User: Which surface does this nanobody cover on its target, a PIN domain-containing protein from the TACK group?

Target: MALRAILDTRFYFSYYSPESRKVADWSRELVHKAVRGELPLASSTVTIAELYATMGRRLGIEAVRMRIASMKASNIGLIPVTEDVASLAGRISLRAPSVPLADALIAATARIHSNGVVVTDDEHFGLIEGIKARWMAKV

Starting nanobody: QVQLQESGGGLVQPGGSLRLSCAASGSISSITDVGWYRQAPGKQRELVAAILPLGIIAYADSVKGRFTISRDNAKNTVYLQMNSLKPEDTAVYYCTALSGLEFVLYWGQGTQVTVSS

Structure prediction before any mutation:
Amino acid sequence: MALRAILDTRFYFSYYSPESRKVADWSRELVHKAVRGELPLASSTVTIAELYATMGRRLGIEAVRMRIASMKASNIGLIPVTEDVASLAGRISLRAPSVPLADALIAATARIHSNGVVVTDDEHFGLIEGIKARWMAKV
Amino acid sequence: QVQLQESGGGLVQPGGSLRLSCAASGSISSITDVGWYRQAPGKQRELVAAILPLGIIAYADSVKGRFTISRDNAKNTVYLQMNSLKPEDTAVYYCTALSGLEFVLYWGQGTQVTVSS
């Protein structure tokens, strides 16, 4: 069964520290559906690296480990950066050089595994062919 | 400011059981995640079990099926029930609490668990 969406690292910042009640309700319902098996979601293993690189400096390694354990316990899949994901991300980077490599890897994962659907509000994904970005919306 | 106090550690024979308790006090309304870490001599600290947002529970693979984390919100206390203990479970066990609003991970002082014949 194809994944419904790839969660960009950006999603987890809002899930763990929601900007508003509406964001909290939306993000928690999305994760709750994944927990119940009603919505097949995943993230790239790049998200693990990004969580350490961003949250780890402020919160320390142990707090990041708790956040990663949350992803795994939430029935959210983890998709490795395989050779075909890496090759596609490289081609994305050539066509859209202003897009950070991490975003290109996440986008490539989505094009291969979720029909291009990415949960994010990061405008970089709008520069990438074949990506359907979703934020504060039905997935 | 959150204070965490562990209790319930001790010496136990292999196959035995212990129940650790962690009482939380202070400004605990901002706590989103609670859990237990352990550290054996010469090893890195490892996550043992956690209660996460939405009530999601996570365990380290090495303890699944043997350890149970729970909490009593009326008492602001988190428990770790440890069954079928093995010598490799010997470690100092630390209660932890994560405040999302303060971006702080709080730690207790630790309680020693020793599993030996």

Expert: It covers a mostly helical face, including the target's E62 to S74 stretch and R28, V31 and V35. Numbering runs sequentially along each chain, with no antibody scheme. All structures and outcomes here are computed, not measured.

User: What does the nanobody mutation L105Y do? In CDR3, L105 packs against the target's E62 and A63.

Expert: Predicted binding is far weaker, and the candidate has no reliable pose. The ring may be too large for a spot against the helix.

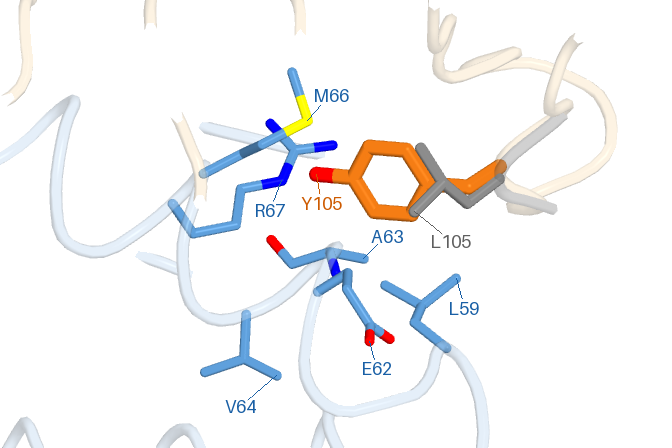
L105Y is overlaid on the parent's pose near target E62 and A63, with the old side chain gray, the new one orange and target residues blue. Only one of the repeated predictions is pictured each time, with dashes for its possible hydrogen bonds; the text counts only contacts that most of the models share.

User: And T32I in CDR1, where threonine only grazes the target's R67?

Expert: Computed binding drops sharply, with no trustworthy pose. That faint contact doesn't explain it, though the hydroxyl might support the loop's shape.

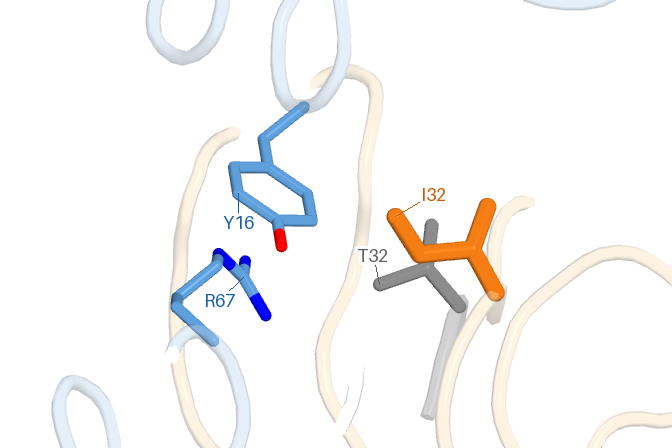
T32I is shown with target Y16 and R67.

User: What about F103E? This CDR3 phenylalanine rests on the target's R58 and L59.

Expert: The candidate is predicted to bind more tightly and becomes the parent. Glutamate forms a salt bridge with R58 while still packing on L59, so the gain probably comes from complementing the arginine's charge.

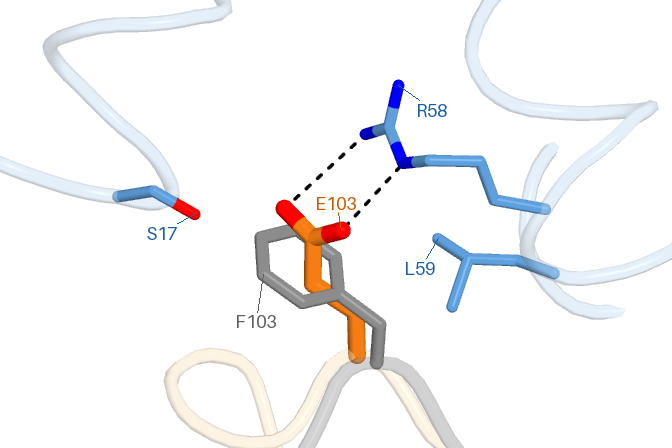
F103E is shown with target S17, R58 and L59.

User: How does L105Y fare on this parent, where leucine still contacts target E62 and A63?

Expert: The modelled interaction again gets much weaker, and the pose is uncertain. The same result in both backgrounds suggests a local problem with tyrosine.

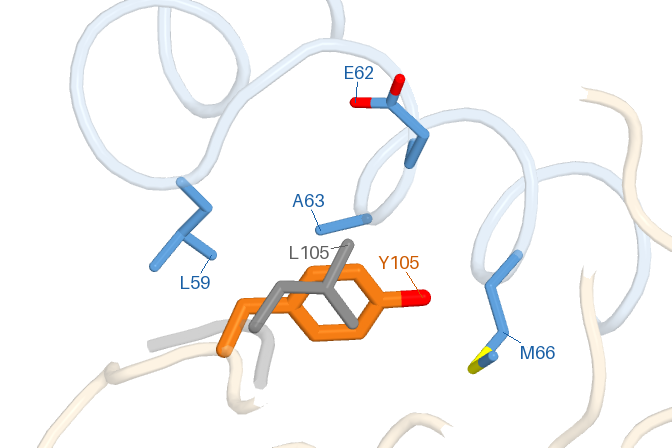
L105Y is shown with target L59, E62, A63 and M66.

User: A50 in CDR2 just brushes the target's M66. What happens with A50W?

Expert: It is computed to be strongly unfavorable. No dependable pose emerges, perhaps because tryptophan takes space that M66 needs.

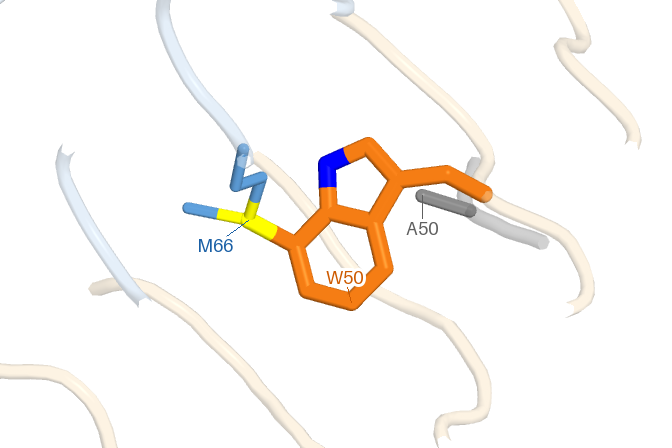
A50W is shown with target M66.

User: And V104A, at a CDR3 valine in slight contact with target L59?

Expert: Predicted binding is about the same, so the parent stays. Alanine also skims L59, suggesting that valine's extra carbons contribute little. The binder's E103 gains a hydrogen bond to target S17.

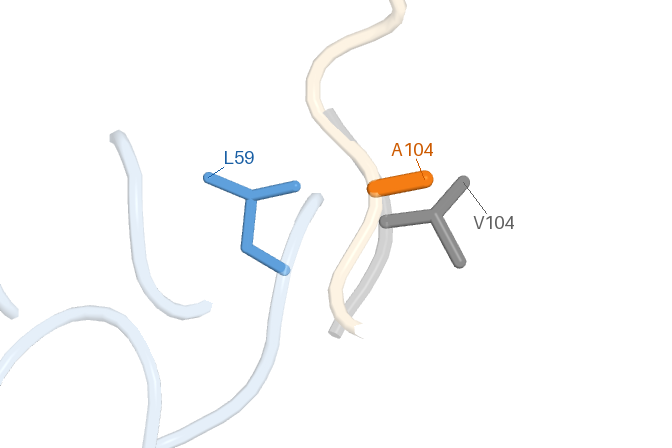
V104A is shown with target L59.

User: What about D33Y? This CDR1 aspartate starts out salt-bridged to target R67, but in the parent it only brushes M66 and R67.

Expert: Computed binding goes down steeply, and the binder cannot be placed with confidence. Added bulk, lost negative charge near R67, or both could be responsible.

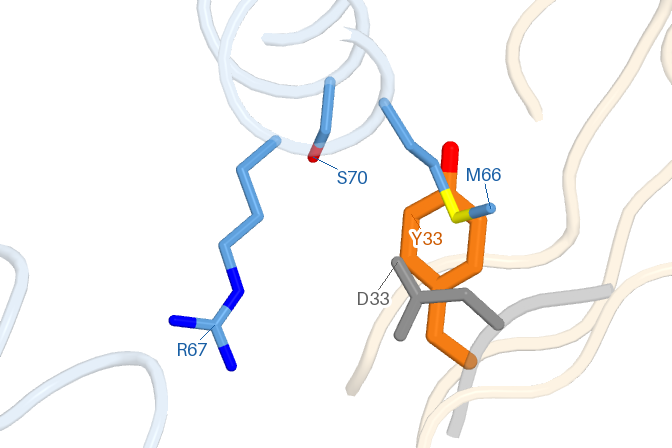
D33Y is shown with target M66, R67 and S70.

User: In CDR3, T96 lightly touches the target's M66. What does T96W do?

Expert: This candidate is predicted to bind much more weakly. Tryptophan packs on M66, but the binder's L47 loses that residue, L54 loses target V31, and R45 loses its backbone hydrogen bond to target R65. The large ring seems to push the interface out of alignment.

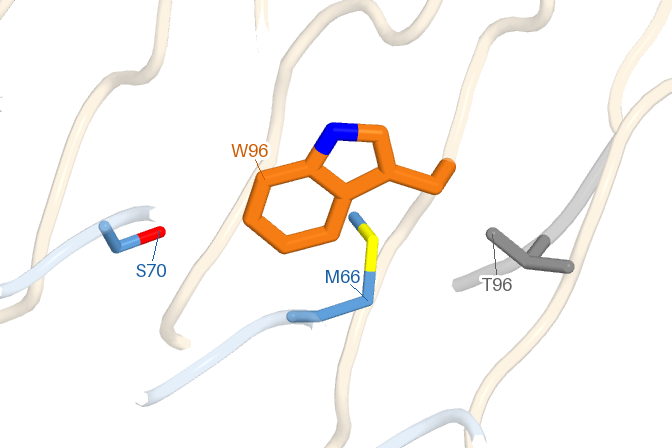
T96W is shown with target M66 and S70.

User: And L98T, at the CDR3 leucine lying against target A63 and R67?

Expert: Predicted binding is far weaker. Threonine only grazes R67, and the binder's E103 comes off target L59, although A50 now packs on M66. A shorter, more polar side chain probably cannot replace leucine's nonpolar contact.

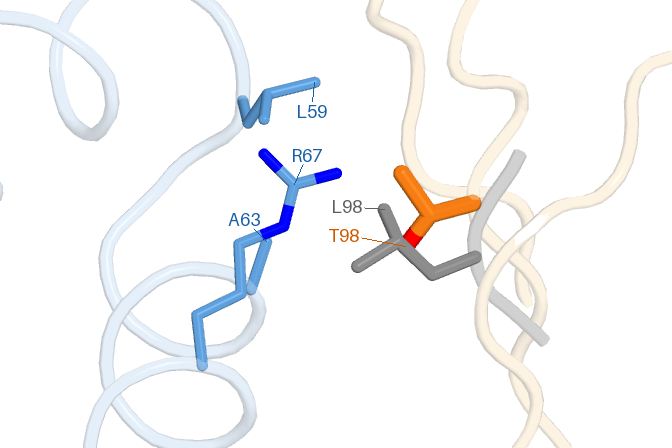
L98T is shown with target L59, A63 and R67.

User: What if D33, with its light touch on target M66 and R67, is changed by D33H?

Expert: The modelled interaction gets weaker, though less so than with tyrosine. Histidine packs on M66 while the binder's Y37 loses it. This mutation also removes the charge, but the smaller ring may be easier to accommodate.

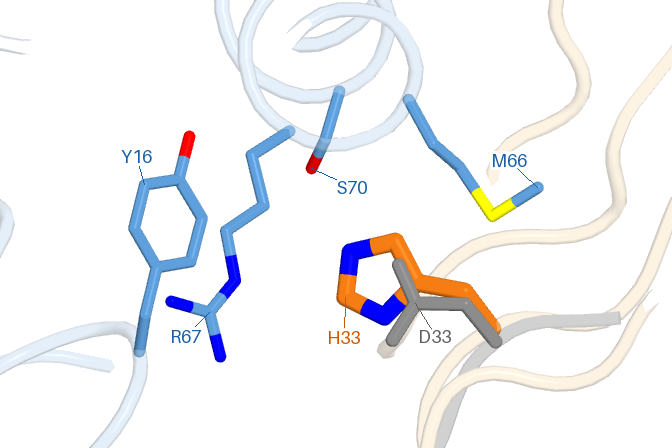
D33H is shown with target Y16, M66, R67 and S70.

User: And T96I, at the threonine that skims target M66?

Expert: Computed binding is essentially unchanged, and the parent stays. Isoleucine and the binder's D33 now pack on M66, while Y37 lets go. The site apparently accepts a modest branched side chain, with contacts merely redistributed.

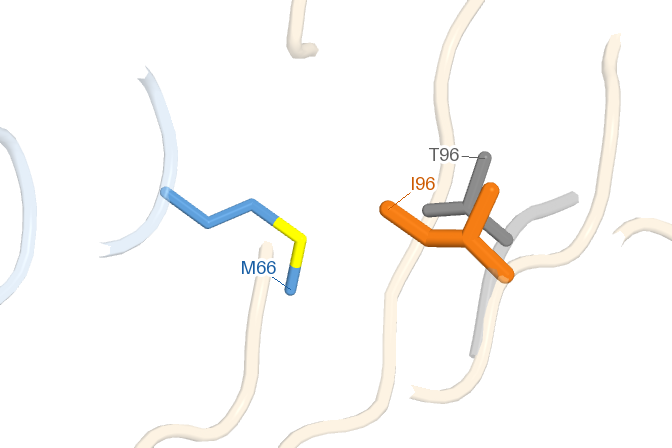
T96I is shown with target M66.

User: How does D33W fare, replacing the aspartate at the edge of target M66 and R67?

Expert: It is computed to be very unfavorable, with no convincing pose. Both large rings do worse than histidine, which suggests crowding, though the cost of losing the charge cannot be separated out.

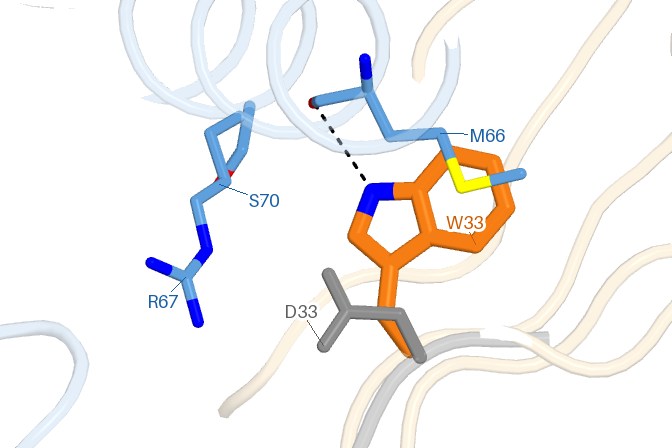
D33W is shown with target M66, R67 and S70.

User: P53 in CDR2 has glancing contact with target Y15, Y16 and S70. What about P53R?

Expert: Predicted binding hardly moves, so it is not kept. Arginine packs on Y15 and Y16 and hydrogen-bonds to the Y16 backbone, and the binder's E103 bonds to target S17. Repulsion from the target's nearby R28 and R67 may offset these gains, along with the binder's L98 losing target A63.

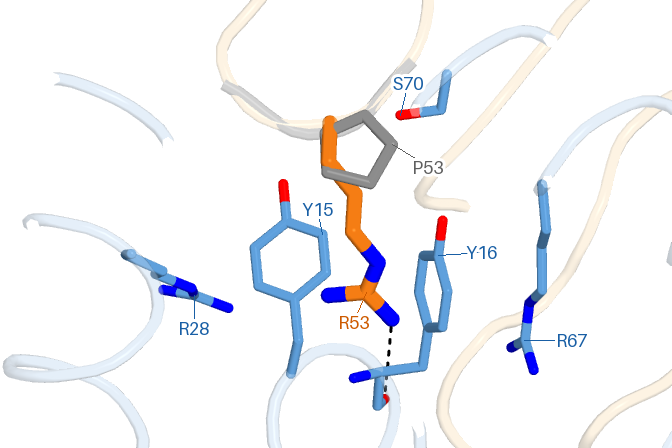
P53R is shown with target Y15, Y16, R28, R67 and S70.

User: And L52F, where the CDR2 leucine packs against target S70?

Expert: The modelled interaction gets stronger, and this candidate becomes the parent, carrying F103E/L52F. Phenylalanine reaches M66 and A69 as well as S70, and the binder's E103 hydrogen-bonds to target S17. The ring likely covers helix surface that leucine leaves open.

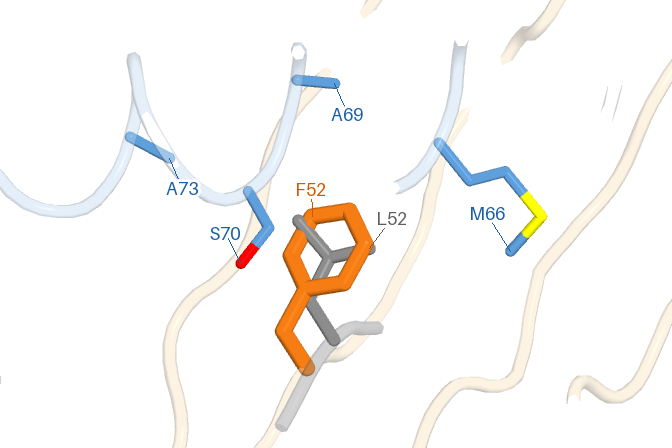
L52F is shown with target M66, A69, S70 and A73.

User: The backbone of G100 in CDR3 hydrogen-bonds to target S17. What does G100Y do?

Expert: Computed binding stays about level, and glycine is retained. Tyrosine only brushes Y16, S17 and R67. The binder's hydrogen bonds to S17 from positions 100 and 103 disappear, while A58 gains packing on target A69. Those bonds may be worth little, or be compensated.

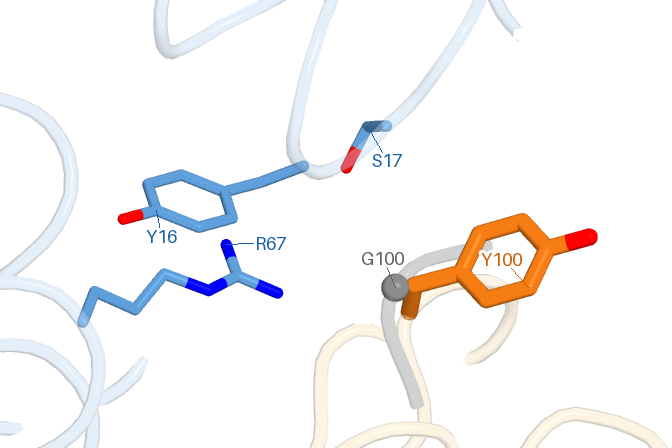
G100Y is shown with target Y16, S17 and R67.

User: And E102L, at a CDR3 position with no lasting target contact?

Expert: It is computed to be neutral and is not carried forward. Leucine makes no steady contact either, which probably explains this. The bond from binder E103 to target S17 is lost, again without evident cost.

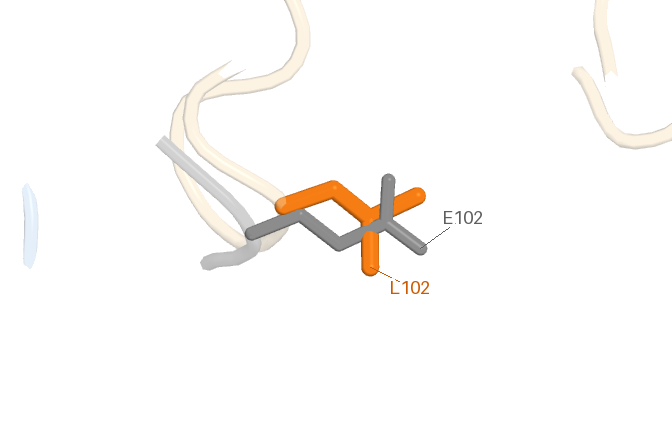
E102L is shown, with no target residue near enough to draw.

User: What about A58S in CDR2, where alanine just reaches target A69 and A73?

Expert: Predicted binding is much the same, so the parent stays. Serine keeps those faint contacts, and its hydroxyl apparently finds no partner on the target.

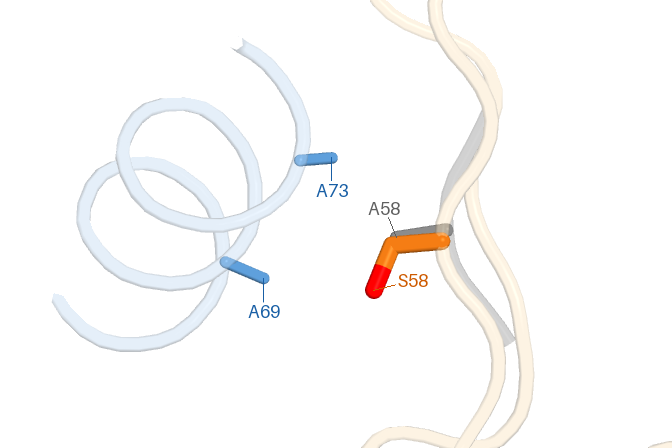
A58S is shown with target A69 and A73.

User: Which design comes out best overall?

Expert: The F103E/L52F nanobody is predicted to bind far more tightly than the starting one, and its interface is modelled with confidence.

Its sequence: QVQLQESGGGLVQPGGSLRLSCAASGSISSITDVGWYRQAPGKQRELVAAIFPLGIIAYADSVKGRFTISRDNAKNTVYLQMNSLKPEDTAVYYCTALSGLEEVLYWGQGTQVTVSS

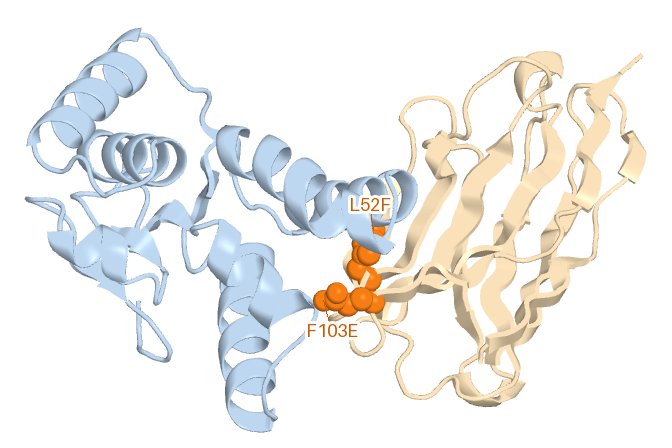
The whole complex is shown with the target pale blue, the binder pale orange, and the mutated side chains 52 and 103 as orange spheres.

User: So what does this target want from a binder?

Expert: The predictions favor close, mostly nonpolar packing along the target's E62 to S74 helix. That means phenylalanine at binder position 52 over M66, A69 and S70, and leucines at 98 and 105 around A63. They also favor glutamate at 103, near target R58, although its salt bridge is not a steady feature of the final model, where it contacts S17 and L59.

The binder's framework residues Y37, L47 and W107 cover target E62 and M66, while L54 and I56 cover V31, H32, V35, A73 and S74. These positions are not varied, so their preferences are unknown.

Binder positions 53, 58, 100, 102 and 104 tolerate the mutations tried, without predicted gain. The predictions argue against rings at 33, tryptophan at 50 or 96, tyrosine at 105, threonine at 98 and isoleucine at 32. A light contact with the target's M66 does not mean there is room for a large side chain.